The target is F-box only protein 8 from Digenea. The site considered here is a mostly helical surface, where hydrophobic and aromatic side chains lie among polar and charged ones.

The target sequence is: MLRPQVLRGLVNLKDFRNYSLPNALRGLFTELPVQSSEPSASAFIHLLVGLFSERFTQCNPDLGITRDEIYLLCFSMIMLSVDLWSPSIKNKMSKREFIRNTRQVATTTSDEFLGNLYDNVYIVGHVVLIDCSGPPFRHSEVKAILVRNQPLSLPAF

The starting design is a helical minibinder of 65 residues: MSRRRRRRIRRLREMPLGYYILYRLIEFFAEKFTEEQEEELYRIAKDGSPGALRKVLRIIEEILS

Predicted structure:
Amino acid sequence: MLRPQVLRGLVNLKDFRNYSLPNALRGLFTELPVQSSEPSASAFIHLLVGLFSERFTQCNPDLGITRDEIYLLCFSMIMLSVDLWSPSIKNKMSKREFIRNTRQVATTTSDEFLGNLYDNVYIVGHVVLIDCSGPPFRHSEVKAILVRNQPLSLPAF
Amino acid sequence: MSRRRRRRIRRLREMPLGYYILYRLIEFFAEKFTEEQEEELYRIAKDGSPGALRKVLRIIEEILS
């Protein structure tokens, strides 16, 4: 893994003005994908999304959305992409449910903003790219990495 | 299934609907937490008071630093 100070420098050089949140995040993971050999994929995702959230907020101050809320939205999109594109999940979260659940915690966001995030993830797919030295990961590999330290099965909704 | 895993499943069933995403965030990092840390995080999420997001993130940041 790149040293955290180098990673911070790389993220801080990015200009996210005029980028939608999901496309900006995808672009970043395309350049800095999670290494499949990484001993702690969750720690890397936490660090990268944290740095991204600070930088994205700086680039888009007019959104009025806090850094902590951008972090939560990034994580929500990552998880939503896994859930929506998983053939084994029967009761996928609807757009209305996503908006309702997310606004309870990210209170500065609008229904329109959140609906656009849901639509983007639904249409385009996964946000996280893993293994920068090979072809994009299959859905099963992305899911396995994102949940390998999460032994819980989620109940059907 | 371990006792700790069964407790997590119960928490998901009992969580307030509006805090599902906080529970998922805690679950994502759960293998990094001690049992005491995990209990504290779920307590904060279940309480749902203003600032719950910030409190959860501060604890996660401390653990992962």

All structures and effects on binding described here are computed, not measured, and may be mistaken.

The starting binder meets the target mainly through its second and fourth helices. Helix 2 lays I21, L25, F28 and F29 across a surface that includes the target's L72, Y71, F75, S42 and H46. Helix 4 adds L53, L57 and L64, along with a salt bridge from E61 to target R67. Each variant is compared with the baseline, meaning the best design so far, and every swap is made in the binder.

The first variant carries Y20K, in helix 2, and is far inferior to the starting design by the score. Y20 rests against the target's M93, L154 and F157, whereas with lysine the binder can no longer be placed reliably. A likely reason is that a flexible, charged side chain is a poor substitute for an aromatic ring among these hydrophobic neighbors.

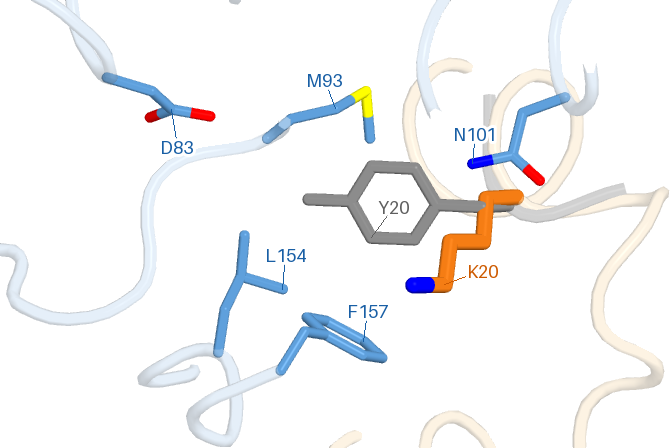
Y20K laid onto the baseline pose near target M93, L154 and F157, with the old side chain in gray, the new one in orange and target residues in blue. Throughout, dashed lines are the polar contacts of just the one model drawn; the text counts only contacts that most of the models share.

The next variant combines L17E, in the loop before helix 2, with R24K and K32E in the helix itself. The modelled interface improves. L17 grazes target R100 and N101, while E17 grazes target Q104. R24 lies against target M79 and forms a salt bridge with target D83; K24 gives up the bridge and only brushes target F75 and M79. K32 hydrogen-bonds to target S40, and E32 reaches target S42 as well, consistent with a carboxylate's ability to accept hydrogen bonds from serines.

The binder also shifts, bringing Y20 against target N101 and shedding contacts with target L146, L152 and F157. No single swap can take the credit, and all three enter the baseline.

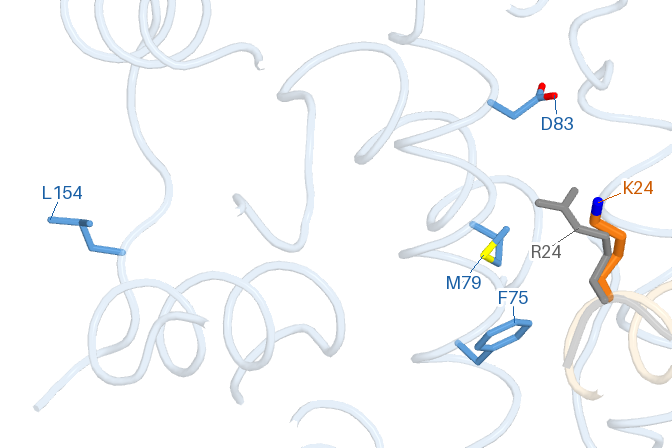
R24K, shown with target F75, M79, D83 and L154.

With F29L, in helix 2, predicted affinity rises. Leucine touches target S42 and H46 just as phenylalanine does, and the binder's L25, one turn away, gains contact with target Y71. The smaller side chain may let the helix settle more comfortably while keeping this spot covered. The swap is kept.

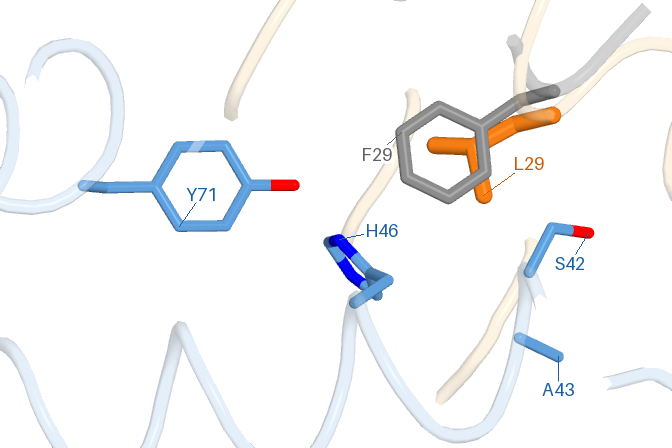
F29L, shown with target S42, A43, H46 and Y71.

Making E17L in the loop together with L25V and L29F in helix 2 causes the modelled interface to deteriorate sharply. In the baseline, E17 lightly touches target R100 and Q104, L25 sits against target Y71 and F75, and L29 meets target S42 and H46. The variant has no dependable placement to compare with these. Two swaps restore starting residues and the third shortens a side chain facing aromatic rings, but their effects cannot be separated here. The baseline stands.

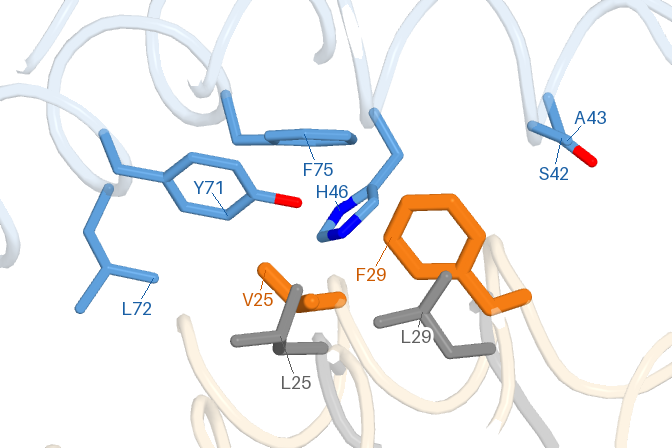
L29F and L25V, shown with target S42, H46, Y71 and F75.

A variant pairing E27D, in helix 2, with S49G, in the loop before helix 4, is favored by the calculation. Neither position holds a steady contact with the target before or after. Elsewhere, Y20 loses touch with target M93, and I21 with target N101. These contacts do not explain the gain. Both swaps are carried forward.

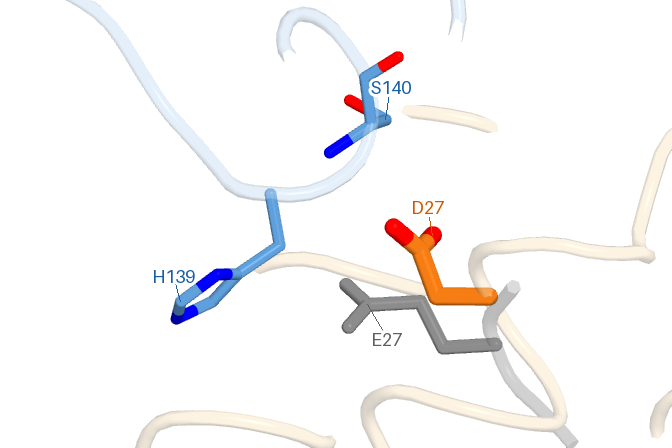
E27D, shown with target H139 and S140.

L22N, in helix 2, makes predicted affinity fall steeply. L22 leans on target V105, while asparagine finds no lasting partner. The binder shifts: Y20 regains target M93, but I21 comes away from target L72 and F75, and F28 loses a backbone hydrogen bond with target S42. A polar residue here probably disturbs the hydrophobic packing that positions helix 2, so that the cost spreads to its neighbors. Leucine stays.

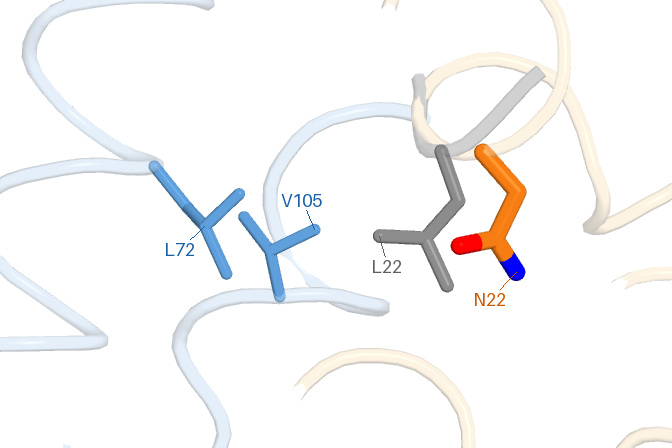
L22N, shown with target L72 and V105.

M15A, in the loop before helix 2, is superior by the score. Neither methionine nor alanine has a consistent target contact. Nearby, Y19 gains target V105 and I21 regains target N101, while L22 leaves target V105 and F28 loses its backbone hydrogen bond with target S42. Trimming the side chain may help the loop settle, though so mixed an exchange gives no firm explanation. A15 joins the baseline.

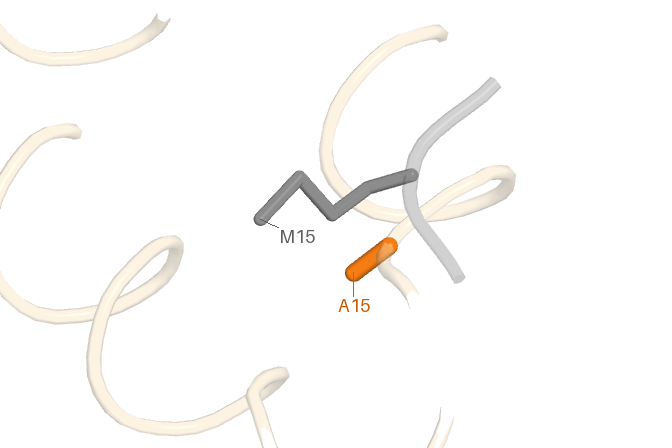
M15A, with no target residue close enough to be drawn.

R54F, in helix 4, is strongly disfavored by the calculation. R54 makes only glancing contact with target D68, yet the phenylalanine variant has no trustworthy pose. Arginine may supply a useful positive charge near the target's acidic D68 and E69, where a nonpolar ring offers nothing comparable. The swap is dropped.

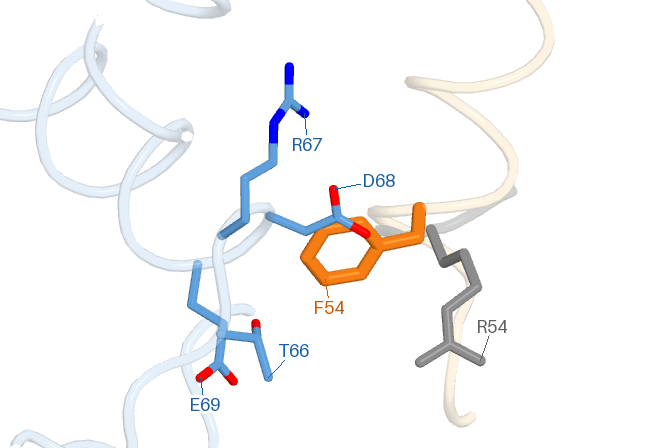
R54F laid onto the baseline pose, with target T66, R67, D68 and E69.

Y20R, in helix 2, leaves predicted affinity about the same. Y20 now lies against target N101 and shares a backbone-to-backbone hydrogen bond with it, whereas arginine only skims that residue. K24 loses target M79, but L22 recovers target V105, F28 recovers its backbone hydrogen bond with target S42, and R54 forms a salt bridge with target D68. The baseline keeps tyrosine.

Why is arginine tolerated when lysine is so costly in the starting design? The two swaps are made in different settings. By now Y20 has lost its contacts with target M93, L154 and F157, so a charged replacement plausibly has less to disrupt, although the difference between lysine and arginine may also matter.

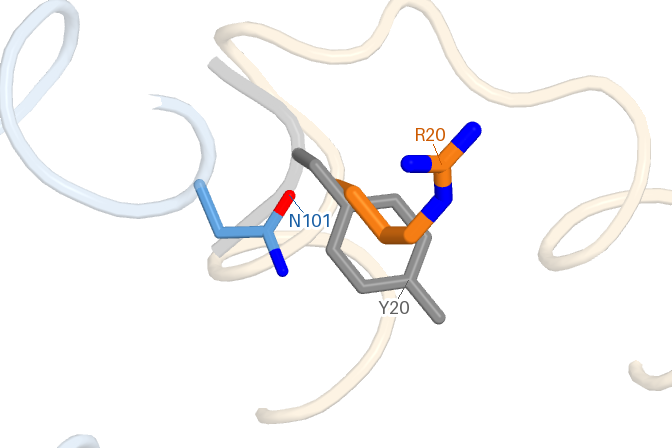
Y20R, shown with target N101.

When the adjacent loop swaps G18I and Y19T are made together, the modelled interface deteriorates greatly. The backbone of G18 hydrogen-bonds to the backbones of target R100 and Q104, and Y19 covers target Q104 and V105. In the shifted variant, I18 touches target Q104 without those bonds, T19 has no stable contact, and I21 loses target N101. Glycine may permit a close backbone approach that branched isoleucine hinders, but losing the tyrosine ring could matter as much. Neither swap is kept.

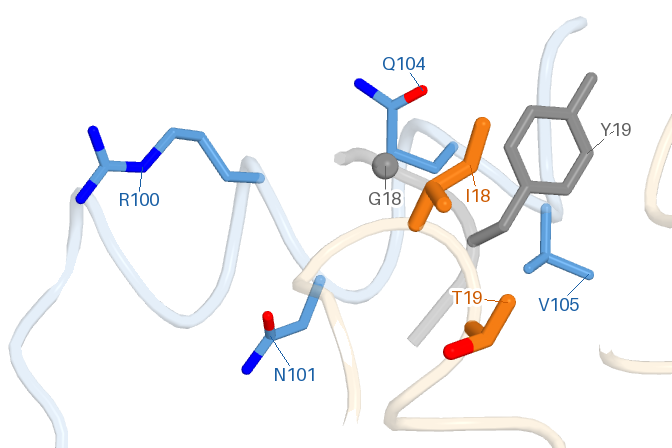
G18I and Y19T, shown with target R100, N101, Q104 and V105.

L25F, in helix 2, is far inferior by the score. Phenylalanine meets the same target residues as leucine, Y71 and F75. The differences lie elsewhere: F28 gains target L146, while E32 loses target A43 and I60 loses target H46. An aromatic ring can look like a natural partner for two others, but its bulk here may lever neighboring parts of the binder away. L25 remains.

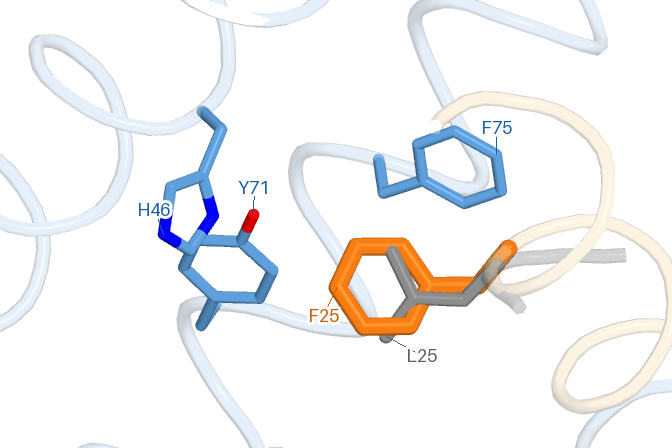
L25F, shown with target H46, Y71 and F75.

The loop swap E17W is neither favored nor disfavored by the calculation. E17 rests on target R100 and forms a salt bridge with target R103. Tryptophan keeps the first contact and loses the bridge, while L22 regains target V105. The bridge therefore seems dispensable, or at least easily offset. The baseline retains E17.

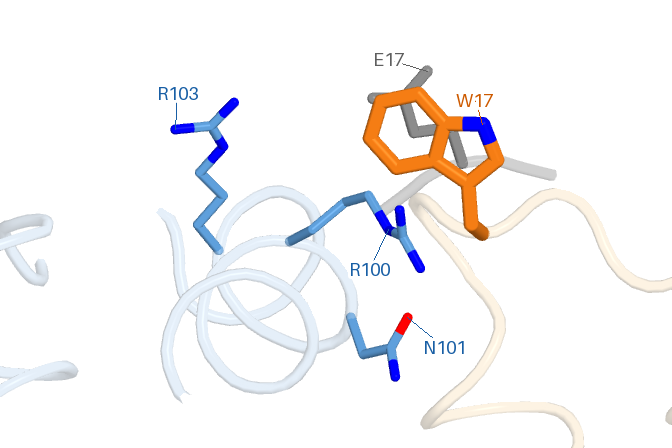
E17W, shown with target R100, N101 and R103.

With L57S, in helix 4, predicted affinity falls. Leucine fits against target D68 and Y71, whereas serine scarcely reaches the aspartate and misses the tyrosine. L22 gains target V105, but E32 and I60 lose target A43 and H46, respectively. A small polar side chain presumably cannot replace the nonpolar surface that leucine presents to the ring. The swap is set aside.

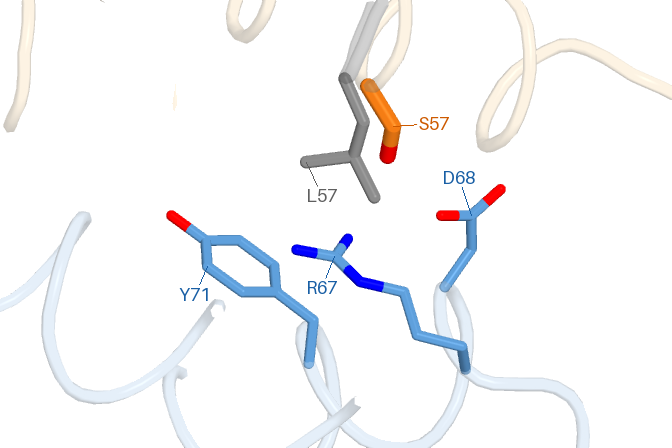
L57S, shown with target R67, D68 and Y71.

R54Y, also in helix 4, is far inferior by the score. In place of arginine's light contact with target D68, there is again no reliable model of the complex. Tyrosine's hydroxyl does not rescue an aromatic ring at this position. Both replacements remove a charge and add a rigid ring, so either change could be responsible, and the sparse contacts cannot tell us which. R54 stays.

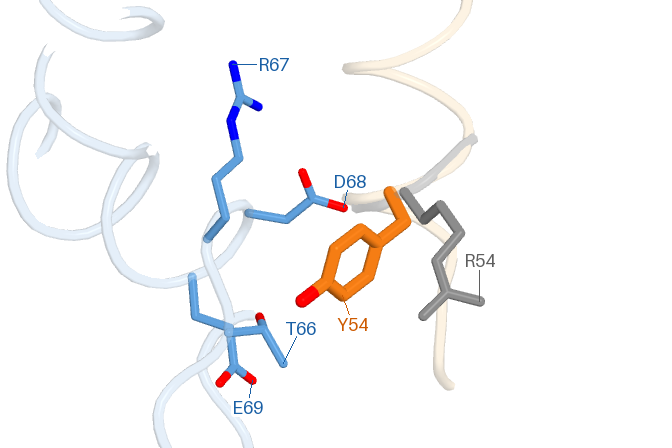
R54Y laid onto the baseline pose, with target T66, R67, D68 and E69.

One turn along helix 4, R58K comes out about level with the baseline by the score. R58 forms a salt bridge with target D68 but also sits near the positive charge of target R67. Lysine engages neither consistently. Losing an attraction and a repulsion together may roughly cancel, which is a reason to read any salt bridge alongside its neighbors. The baseline is unchanged.

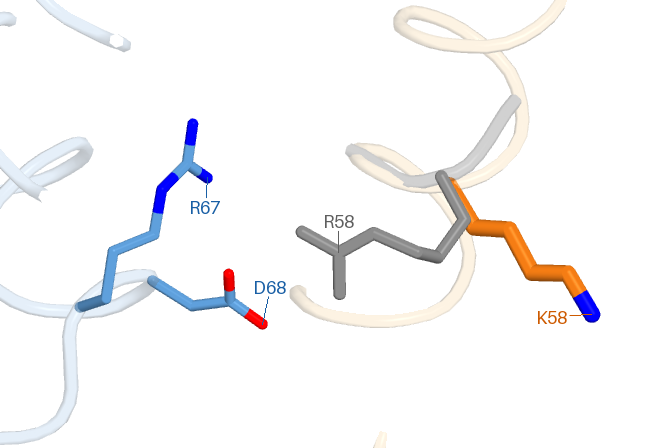
R58K, shown with target R67 and D68.

Combining G18Q in the loop with F28H in helix 2 sends predicted affinity down sharply. In the baseline, G18 makes its backbone hydrogen bonds with target R100 and Q104, and F28 nestles among target S42, I45, F75 and M79. The variant cannot be positioned with confidence. Glutamine may restrict the loop, and the more polar histidine may suit that largely hydrophobic patch poorly, but the pair does not isolate either effect. Both swaps are discarded.

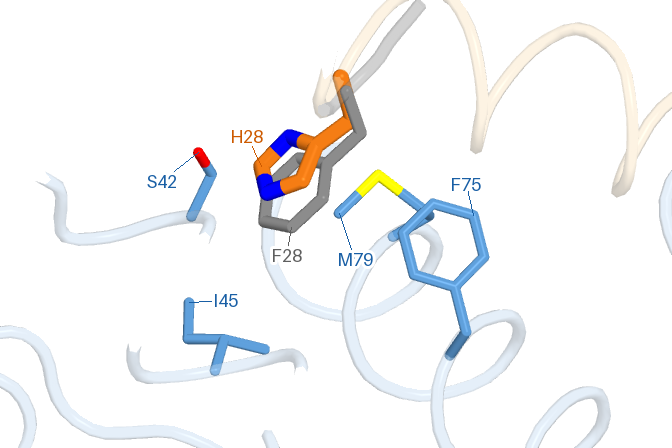
F28H laid onto the baseline pose, with target S42, I45, F75 and M79.

Three swaps along helix 2, K24A, F28M and L29A, are together strongly disfavored by the calculation. A24 keeps lysine's contact with target M79 but loses target F75. M28 retains target S42 and F75, adds target H46 and a backbone hydrogen bond with the serine, and gives up target I45 and M79. A29 hardly reaches target S42 and H46, which leucine covers.

The binder shifts, gaining a backbone hydrogen bond between L25 and target H46 and a contact between L64 and target A43. Meanwhile I21 loses target V105, and E32 loses its hydrogen bond to target S40. The new contacts apparently cannot make up for so much lost side-chain volume on one helix face, and the baseline holds.

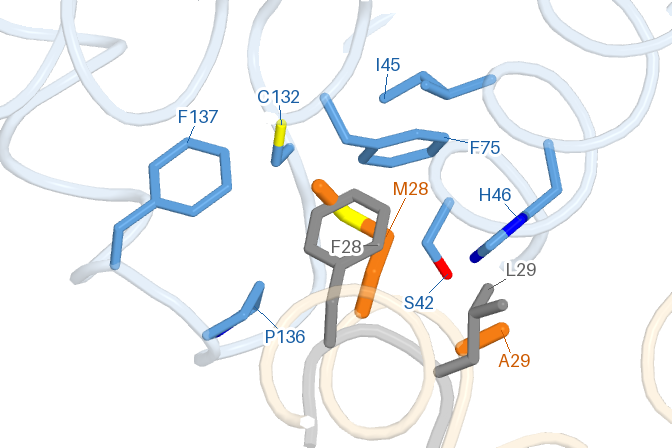
F28M and L29A, shown with target S42, I45, H46 and F75.

With L25V alone, in helix 2, the modelled interface deteriorates. Leucine spans target Y71 and F75, while the shorter valine reaches only the phenylalanine. Valine is also less suited to helices. This suggests that it contributes to the loss in the earlier triple swap, although that variant has a different baseline. Taken with L25F, it points to a position that is sensitive to size and shape. Leucine is retained.

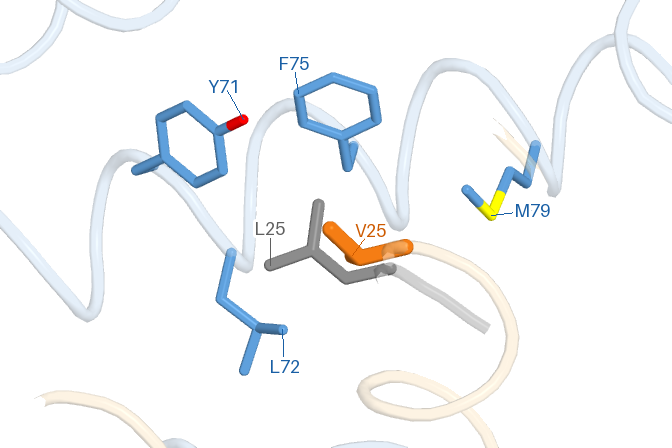
L25V, shown with target Y71, L72, F75 and M79.

The best design overall is the baseline established by M15A, and it is far superior to the starting design by the score. It carries M15A, L17E, R24K, E27D, F29L, K32E and S49G, and its interface is predicted with confidence.

Its sequence is: MSRRRRRRIRRLREAPEGYYILYKLIDFLAEEFTEEQEEELYRIAKDGGPGALRKVLRIIEEILS

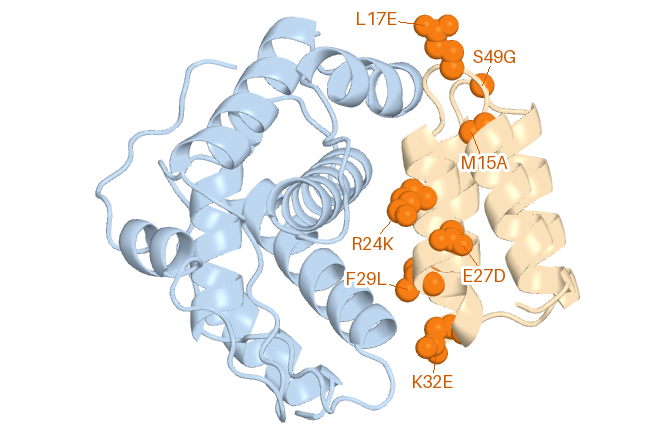
The whole final complex, with the target in pale blue, the binder in pale orange and the side chains that differ from the start as orange spheres.

Against this target, the predictions favor a closely fitted hydrophobic face on binder helix 2. I21, never itself swapped, sits among target L72, F75, S76, N101, T102 and V105. Position 25 does best with leucine against target Y71 and F75, outperforming both valine and phenylalanine. F28 covers target I45, F75 and M79, though its replacements are tested only in combination. At position 29, leucine is preferred to phenylalanine beside target S42 and H46, and at position 22 it is strongly preferred to asparagine.

Around that face, the favored design uses G18 for backbone hydrogen bonds to target R100 and Q104, Y19 to cover target Q104 and V105, and E32 to hydrogen-bond with target S40. Helix 4 supplies further nonpolar contact through L53, L57, I60 and L64, with arginine near target D68 and E61 paired with target R67. In this setting there is room for tryptophan at binder position 17, arginine at 20 and lysine at 58. The calculations argue against aromatic rings at 25 or 54, small polar residues at 22 or 57, replacing G18 along with a contacting aromatic residue, and trimming several side chains of helix 2 at once.